The starting design is a nanobody modelled against a TIGR01244 family phosphatase from Hyphomicrobiales, with all three CDRs resting on a patch of loops and helices.

Starting nanobody: ELQLVESGGGLVQAGGSLTVSCAASGRAGLIYYMGWSRQAPGKERELVAGIYFIGETEYADTVKGRFTISRDNAKNTLYLQMNSLKPEDTAMYYCAAKTYTPSGIKSTYWGQGTQVTVSG

Target phosphatase: MDLKPLDDRVSVSGQVAPGEIGEIARRGFTTLICNRPDGEAPGQPRFEEIAEQAREAGMEAVFLPVTGATLGPAAARQFADAIGRSDGPVLAYCRTGTRSTALWTLSRLMEGDPKDRLRESTARAGYDMSGLLDNA

Backbone model:
């Protein structure tokens, strides 16, 4: 399980397995956001299976799937709203973490965060958001 | 404003290959998608290929397997490699970029186009 912090509240990762949910909860996460549509790959856990495990571990699970076509300001606003409703740290995931990181980046840009800070945070997490940030 | 400048068009024999490119410059907010569309005389403009900033690509059925779209983020340049060209690929090829402003307003920017003519 390779969790990448983006800021004090939000971390991202690739696909989460149902068996990892207990450890995620023990690390203090209170909300799990799934940014991956069901059915993208064989053997991919369905969101409802993840959500059931999250509820059993005392976490909130939010389904906010995006693709390249649907990732934009509306989805970023929903992402930010889910973070704002969370009682504590948030883990967001997709296949590799890239879509979740992009949603975070866009949500922070919309709130006025400086581009250079966002570039540094995402690069430190191992994600290249320069395609999103260079013309903003 | 975002400026899009296409280049690389020209005359090529059927079965040949050609690369067209599109250089983007200026400010336009967040570019989330770049793509190629084409328009032949008397026809409507149609999507050829597109690429989202996260790397997902799409292709028209008529070019799938023959054309490859790619983007060089460091140079802010979009490419379309066209192989196995056919006379029906003859068209003006337009680069497009889709953007969101920080306030969430969508915009589409178009280049002036580059002509591709396939003989034979």
């Amino acid at each position: 399980m390779d969790l990448k912090p983006l800021d004090d509240r939000v971390s991202v990762s690739g696909q989460v397995a149902p068996g990892e949910i207990g450890e995620i909860a023990r690390r203090g996460f209170t909300t799990l956001i799934c940014n991956r549509p069901d059915g993208e790959a064989p053997g991919q856990p369905r969101f409802e299976e993840i959500a059931e495990q999250a509820r059993e571990a005392g976490m909130e699970a939010v389904f906010l799937p995006v693709t390249g076509a649907t990732l934009g300001p509306a989805a970023a606003r929903q992402f930010a709203d889910a973070i704002g409703r969370s009682d504590g740290p948030v883990l967001a995931y997709c296949r590799t973490g890239t879509r979740s990181t992009a949603l975070w980046t866009l949500s922070r840009l919309m709130e006025g965060d400086p581009k250079d800070r966002l570039r540094e945070s995402t690069a430190r997490a191992g994600y290249d958001m320069s395609g999103l940030l260079d013309n903003a | 404003e975002l400026q899009l400048v296409e280049s690389g068009g020209g005359l090529v024999q059927a079965g040949g290959s050609l690369t067209v490119s599109c250089a983007a410059s200026g400010r336009a907010g967040l570019i989330y998608y770049m793509g190629w569309s084409r328009q032949a005389p008397g026809k409507e403009r149609e999507l050829v290929a597109g690429i989202y900033f996260i790397g997902e690509t799409e292709y028209a059925d008529t070019v799938k397997g023959r054309f490859t779209i790619s983007r060089d983020n460091a140079k802010n340049t979009l490419y379309l490699q066209m192989n196995s060209l056919k006379p029906e690929d003859t068209a003006m090829y337009y680069c497009a970029a889709k953007t969101y402003t920080p306030s969430g307003i969508k915009s589409t920017y178009w280049g002036q186009g580059t002509q591709v003519t396939v003989s034979g």

Numbering runs sequentially along each chain, not by an antibody scheme. In CDR1, L30 lies against target L106, L109, L132 and A136, while G26, G29, I31 and framework N76 gather around target N135. In CDR2, Y52 covers target G68 and A69, F53 meets target L71, A102 and L132, I54 touches target G68 and R99, and E56 hydrogen-bonds to the target G68 backbone. In CDR3, Y100 rests on target G72 and P73. All structures and outcomes here come from computation, not experiment.

Trial 1. What does F53->R in CDR2 do to the starting design?

Prediction: The effect is negative. F53 sits among target L71, A102 and L132, whereas the arginine variant cannot be placed reliably. This nonpolar patch probably offers little compensation for burying a charge.

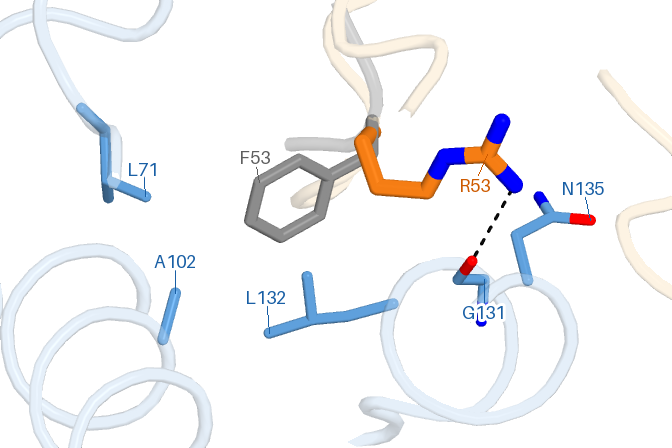
F53->R beside target L71, A102 and L132, with the old side chain gray, the new one orange and target residues blue. Here and below, any dashes link polar atoms that lie close in one sampled model; the text follows the consensus of the predictions, so the two can differ.

Trial 2. How does the starting design respond to A28->L in CDR1?

Prediction: This replacement has a negative effect. Alanine only grazes target N135, and with leucine the binding arrangement becomes uncertain. There may be little room or use for a bulkier group here.

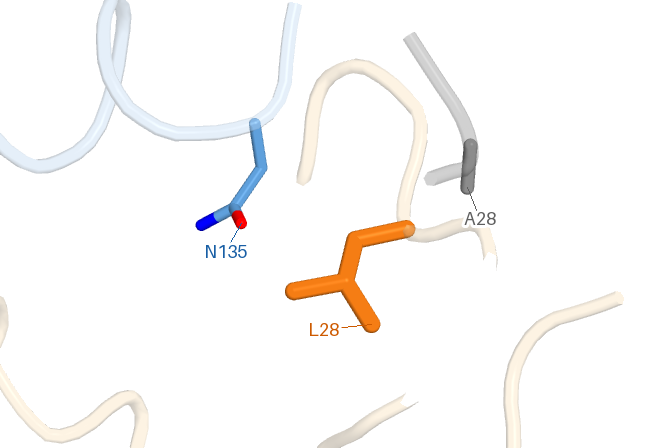
A28->L next to target N135.

Trial 3. What follows from Y100->F in CDR3?

Prediction: The effect is positive, and this variant becomes the current lead. The ring still covers target G72 and P73 and now also reaches target L106. Removing the hydroxyl plausibly makes it a better neighbor for that leucine.

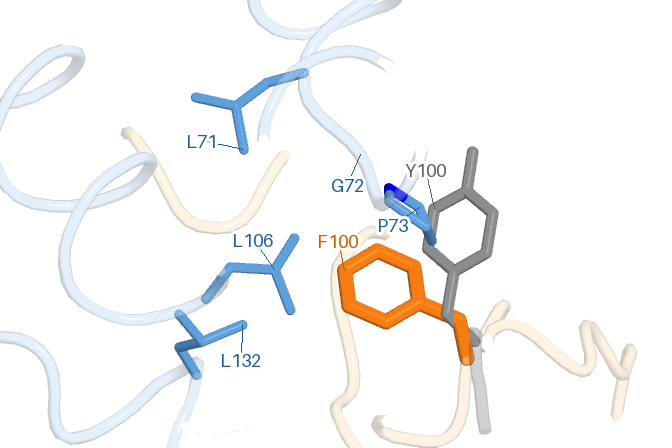
Y100->F among target G72, P73 and L106.

Trial 4. What if the current lead takes F100->L?

Prediction: A strongly negative effect results. Phenylalanine spans target G72, P73 and L106, but the leucine variant has no dependable placement. Both side chains are hydrophobic, so shape and reach seem to matter.

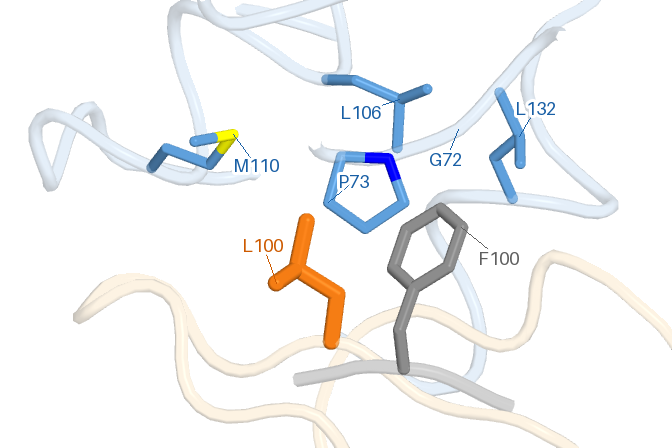
F100->L with target G72, P73 and L106.

Trial 5. How does G104->Y in CDR3 compare with the current lead?

Prediction: Its effect is strongly negative. Glycine just brushes target P73, and with tyrosine the complex is no longer modelled with confidence. A large side chain may crowd the loop or alter its bend.

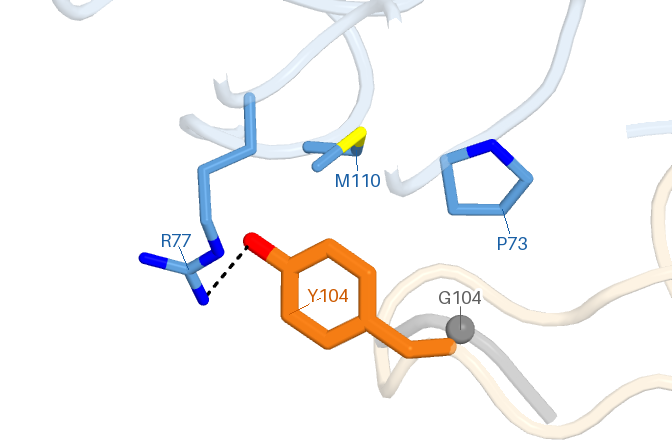
G104->Y near target P73, R77 and M110.

Trial 6. What happens with A28->K in CDR1?

Prediction: The effect is negative. In the current lead, A28 forms a backbone-to-backbone hydrogen bond with target N135. Lysine finds no consistent partner, and binder G26 also loses its bond to N135. Taken with the leucine result, this suggests that a small residue suits the position.

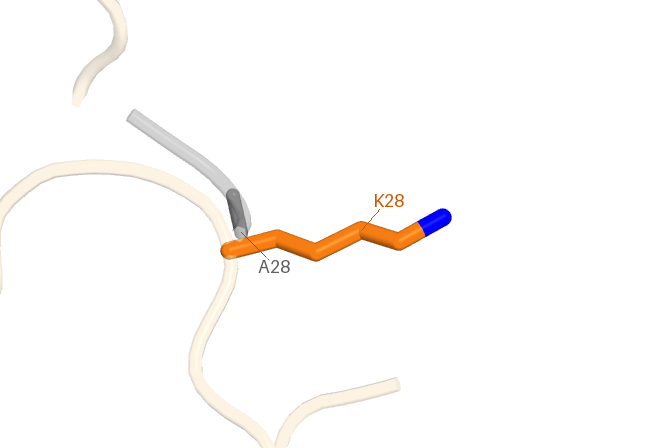
A28->K, with no target residue near enough to be drawn.

Trial 7. What does P102->L in CDR3 do?

Prediction: It has a positive effect and joins Y100->F in the current lead. Proline touches target M110, while leucine reaches both L109 and M110. Wider hydrophobic coverage of this helix apparently outweighs losses in CDR1, where G26 and I31 part from target N135 and L30 from target L109.

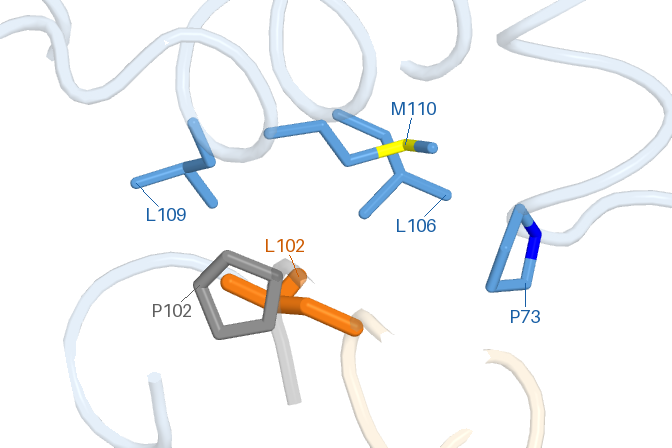
P102->L alongside target L106, L109 and M110.

Trial 8. How does the current lead respond to Y52->K in CDR2?

Prediction: The effect is strongly negative. Tyrosine lies over target G68 and A69, and no trustworthy arrangement emerges with lysine. Such small target residues leave backbone exposed, which a flat ring probably covers better than a flexible, charged chain.

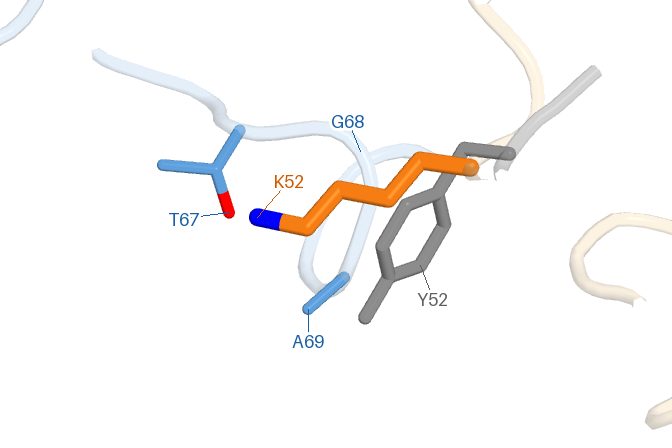
Y52->K near target T67, G68 and A69, with the variant laid onto the earlier design's pose.

Trial 9. What comes of F100->M in CDR3?

Prediction: The replacement has a large negative effect. Methionine retains target G72 and P73 but loses target L106, although binder G29 gains a backbone hydrogen bond with target N135. A flexible chain seems a poor substitute for the rigid ring.

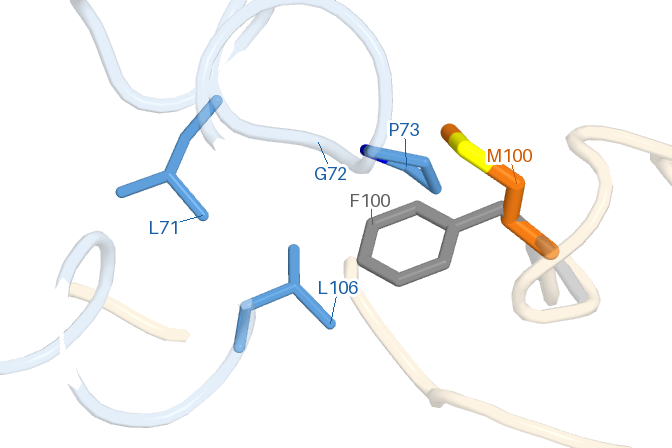
F100->M amid target L71, G72, P73 and L106.

Trial 10. What does G104->Y do now that the binder carries L102?

Prediction: Again the effect is strongly negative. Where glycine hardly meets target P73, tyrosine now lies against P73 and A74, but binder E56 comes close to the like-charged target E40. Repulsion may contribute, though a loop that needs glycine would account for both tyrosine results.

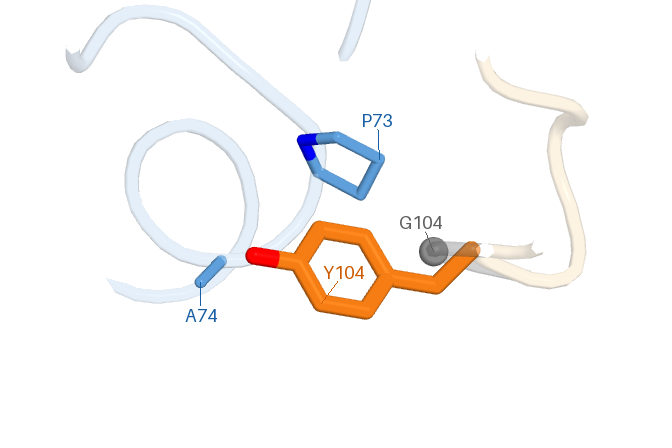
G104->Y beside target P73 and A74.

Trial 11. What about G104->P at the same position?

Prediction: This too has a strongly negative effect. Glycine's glancing contact with target P73 gives way to a complex of uncertain geometry. Proline restricts the backbone, which supports the idea that this loop depends on glycine's freedom or small size.

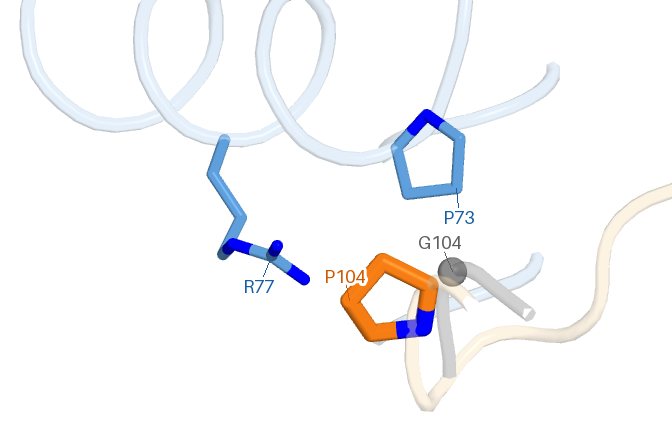
G104->P near target P73 and R77.

Trial 12. How does F100->L fare with binder L102 in place?

Prediction: The effect remains strongly negative. Leucine keeps target P73 but gives up G72 and L106, and binder L30 separates from target A136. The shorter, branched side chain appears unable to span the surface that the ring covers.

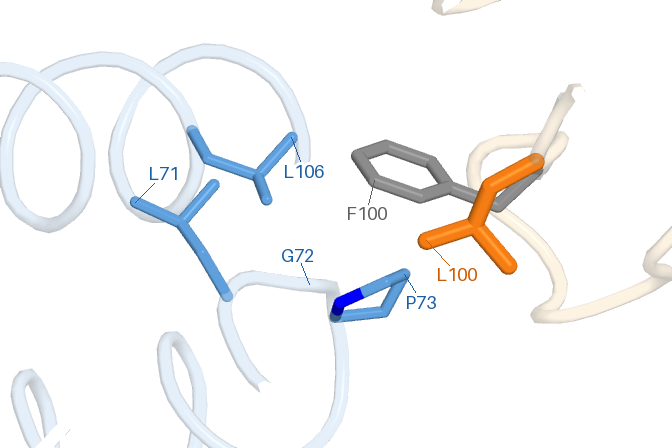
F100->L shown with target L71, G72, P73 and L106.

Trial 13. What follows from Y52->T in CDR2?

Prediction: A large negative effect follows. Tyrosine covers target G68 and A69, while threonine touches only G68. It is probably too short to lie along this target loop.

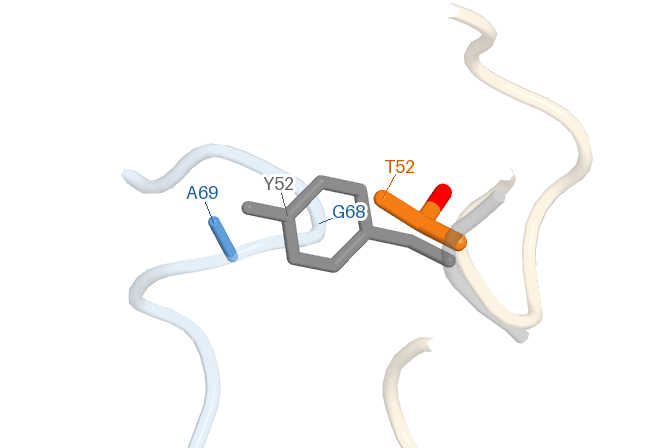
Y52->T next to target G68 and A69.

Trial 14. What if the current lead takes F100->T?

Prediction: The effect is negative. Threonine holds target P73 and loses G72 and L106. Meanwhile, binder L30 settles against target L106, and binder G26 and I31 return to target N135. These CDR1 gains may explain why the cost is smaller than with leucine or methionine.

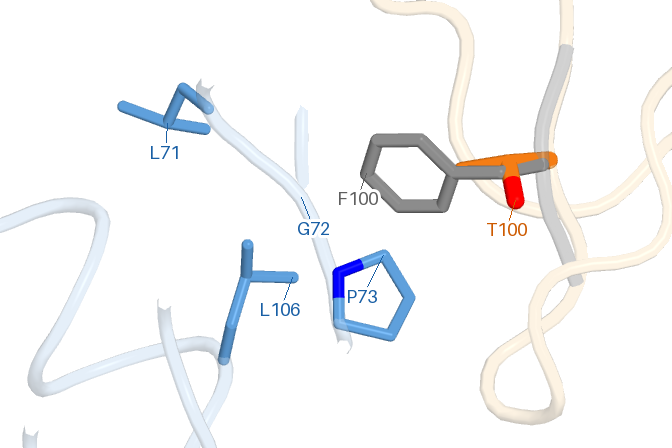
F100->T among target G72, P73 and L106.

Trial 15. How does K106->Y in the binder's CDR3 compare?

Prediction: The effect is positive, so the current lead adds it to Y100->F/P102->L. Lysine only skims target A69, whereas tyrosine rests on target P73, and aromatic faces often pair well with proline rings. The framework may also contribute, as binder N73 meets target G131 and binder N76 hydrogen-bonds to target N135.

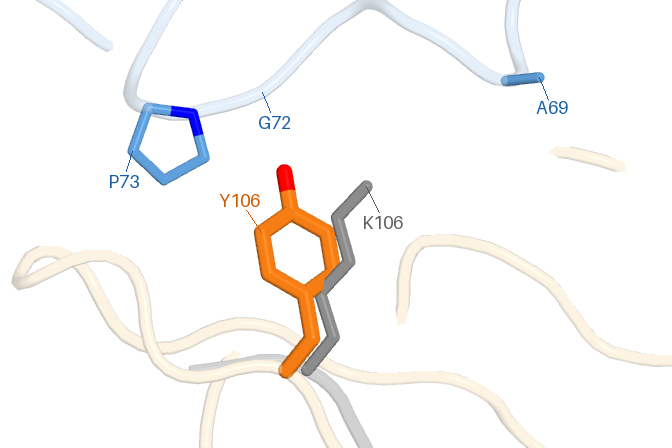
Binder K106->Y with target A69, G72 and P73.

Trial 16. What happens with Y52->L in CDR2?

Prediction: Its effect is strongly negative. Leucine keeps target G68 but misses A69, and the framework contacts with target G131 and N135 disappear. Charged, polar and aliphatic replacements all fall short here, which points to the value of tyrosine's broad ring.

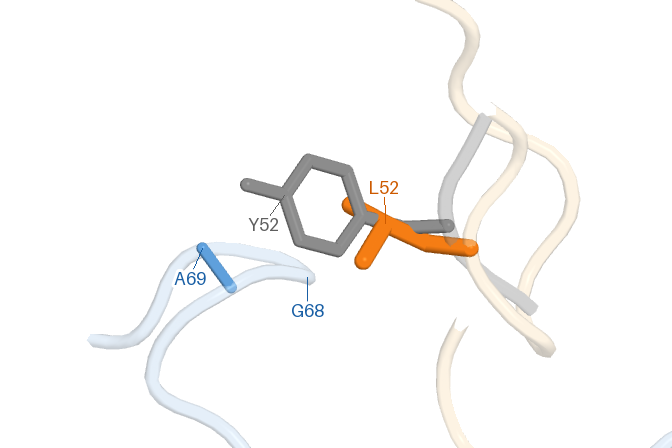
Y52->L beside target G68 and A69.

Trial 17. What does L102->W in CDR3 do?

Prediction: It has a strongly negative effect. Tryptophan preserves leucine's contacts with target L109 and M110, adds target L106 and makes a backbone hydrogen bond to target R77, while binder I54 gains target L71. These contacts do not explain the result.

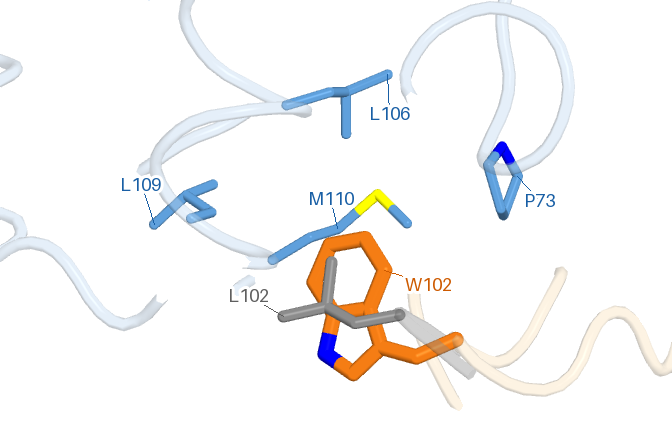
L102->W alongside target P73, L106, L109 and M110.

The best design overall is Y100->F/P102->L/K106->Y. Relative to the start, the predicted effect is strongly positive, and the interface is modelled with confidence.

Final nanobody: ELQLVESGGGLVQAGGSLTVSCAASGRAGLIYYMGWSRQAPGKERELVAGIYFIGETEYADTVKGRFTISRDNAKNTLYLQMNSLKPEDTAMYYCAAKTFTLSGIYSTYWGQGTQVTVSG

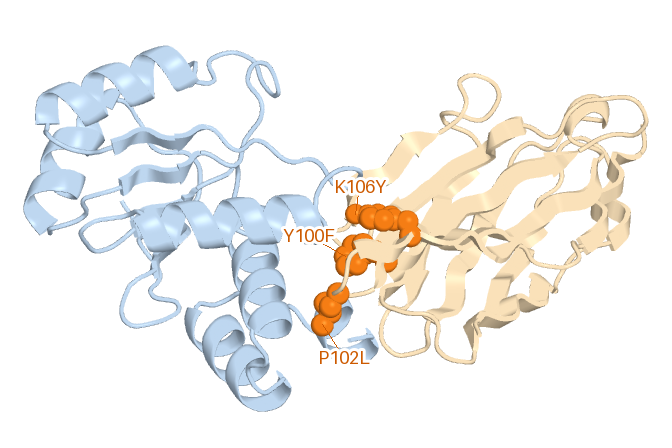
The whole final complex, with the target pale blue, the binder pale orange and side chains that differ from the start as orange spheres.

Against this target, the predictions favor a CDR3 that fits nonpolar surfaces closely. That means phenylalanine at binder position 100 to span target G72, P73 and L106, leucine at 102 for target L109 and M110, and tyrosine at 106 against target P73. In CDR2, they favor keeping the rings of Y52 over target G68 and A69 and of F53 against target L71 and L132. Binder L30, I54, E56, N73 and N76 complete the modelled interface, though no trial varies them.

The predictions also favor keeping the binder small where it only brushes the target, with alanine at 28 and glycine at 104. They argue against positive charge at binder positions 28, 52 and 53, nonaromatic side chains at 52 and 100, and tryptophan at 102. Extra contacts alone do not ensure better predicted binding, and each side chain appears to need the size and shape that suit its site.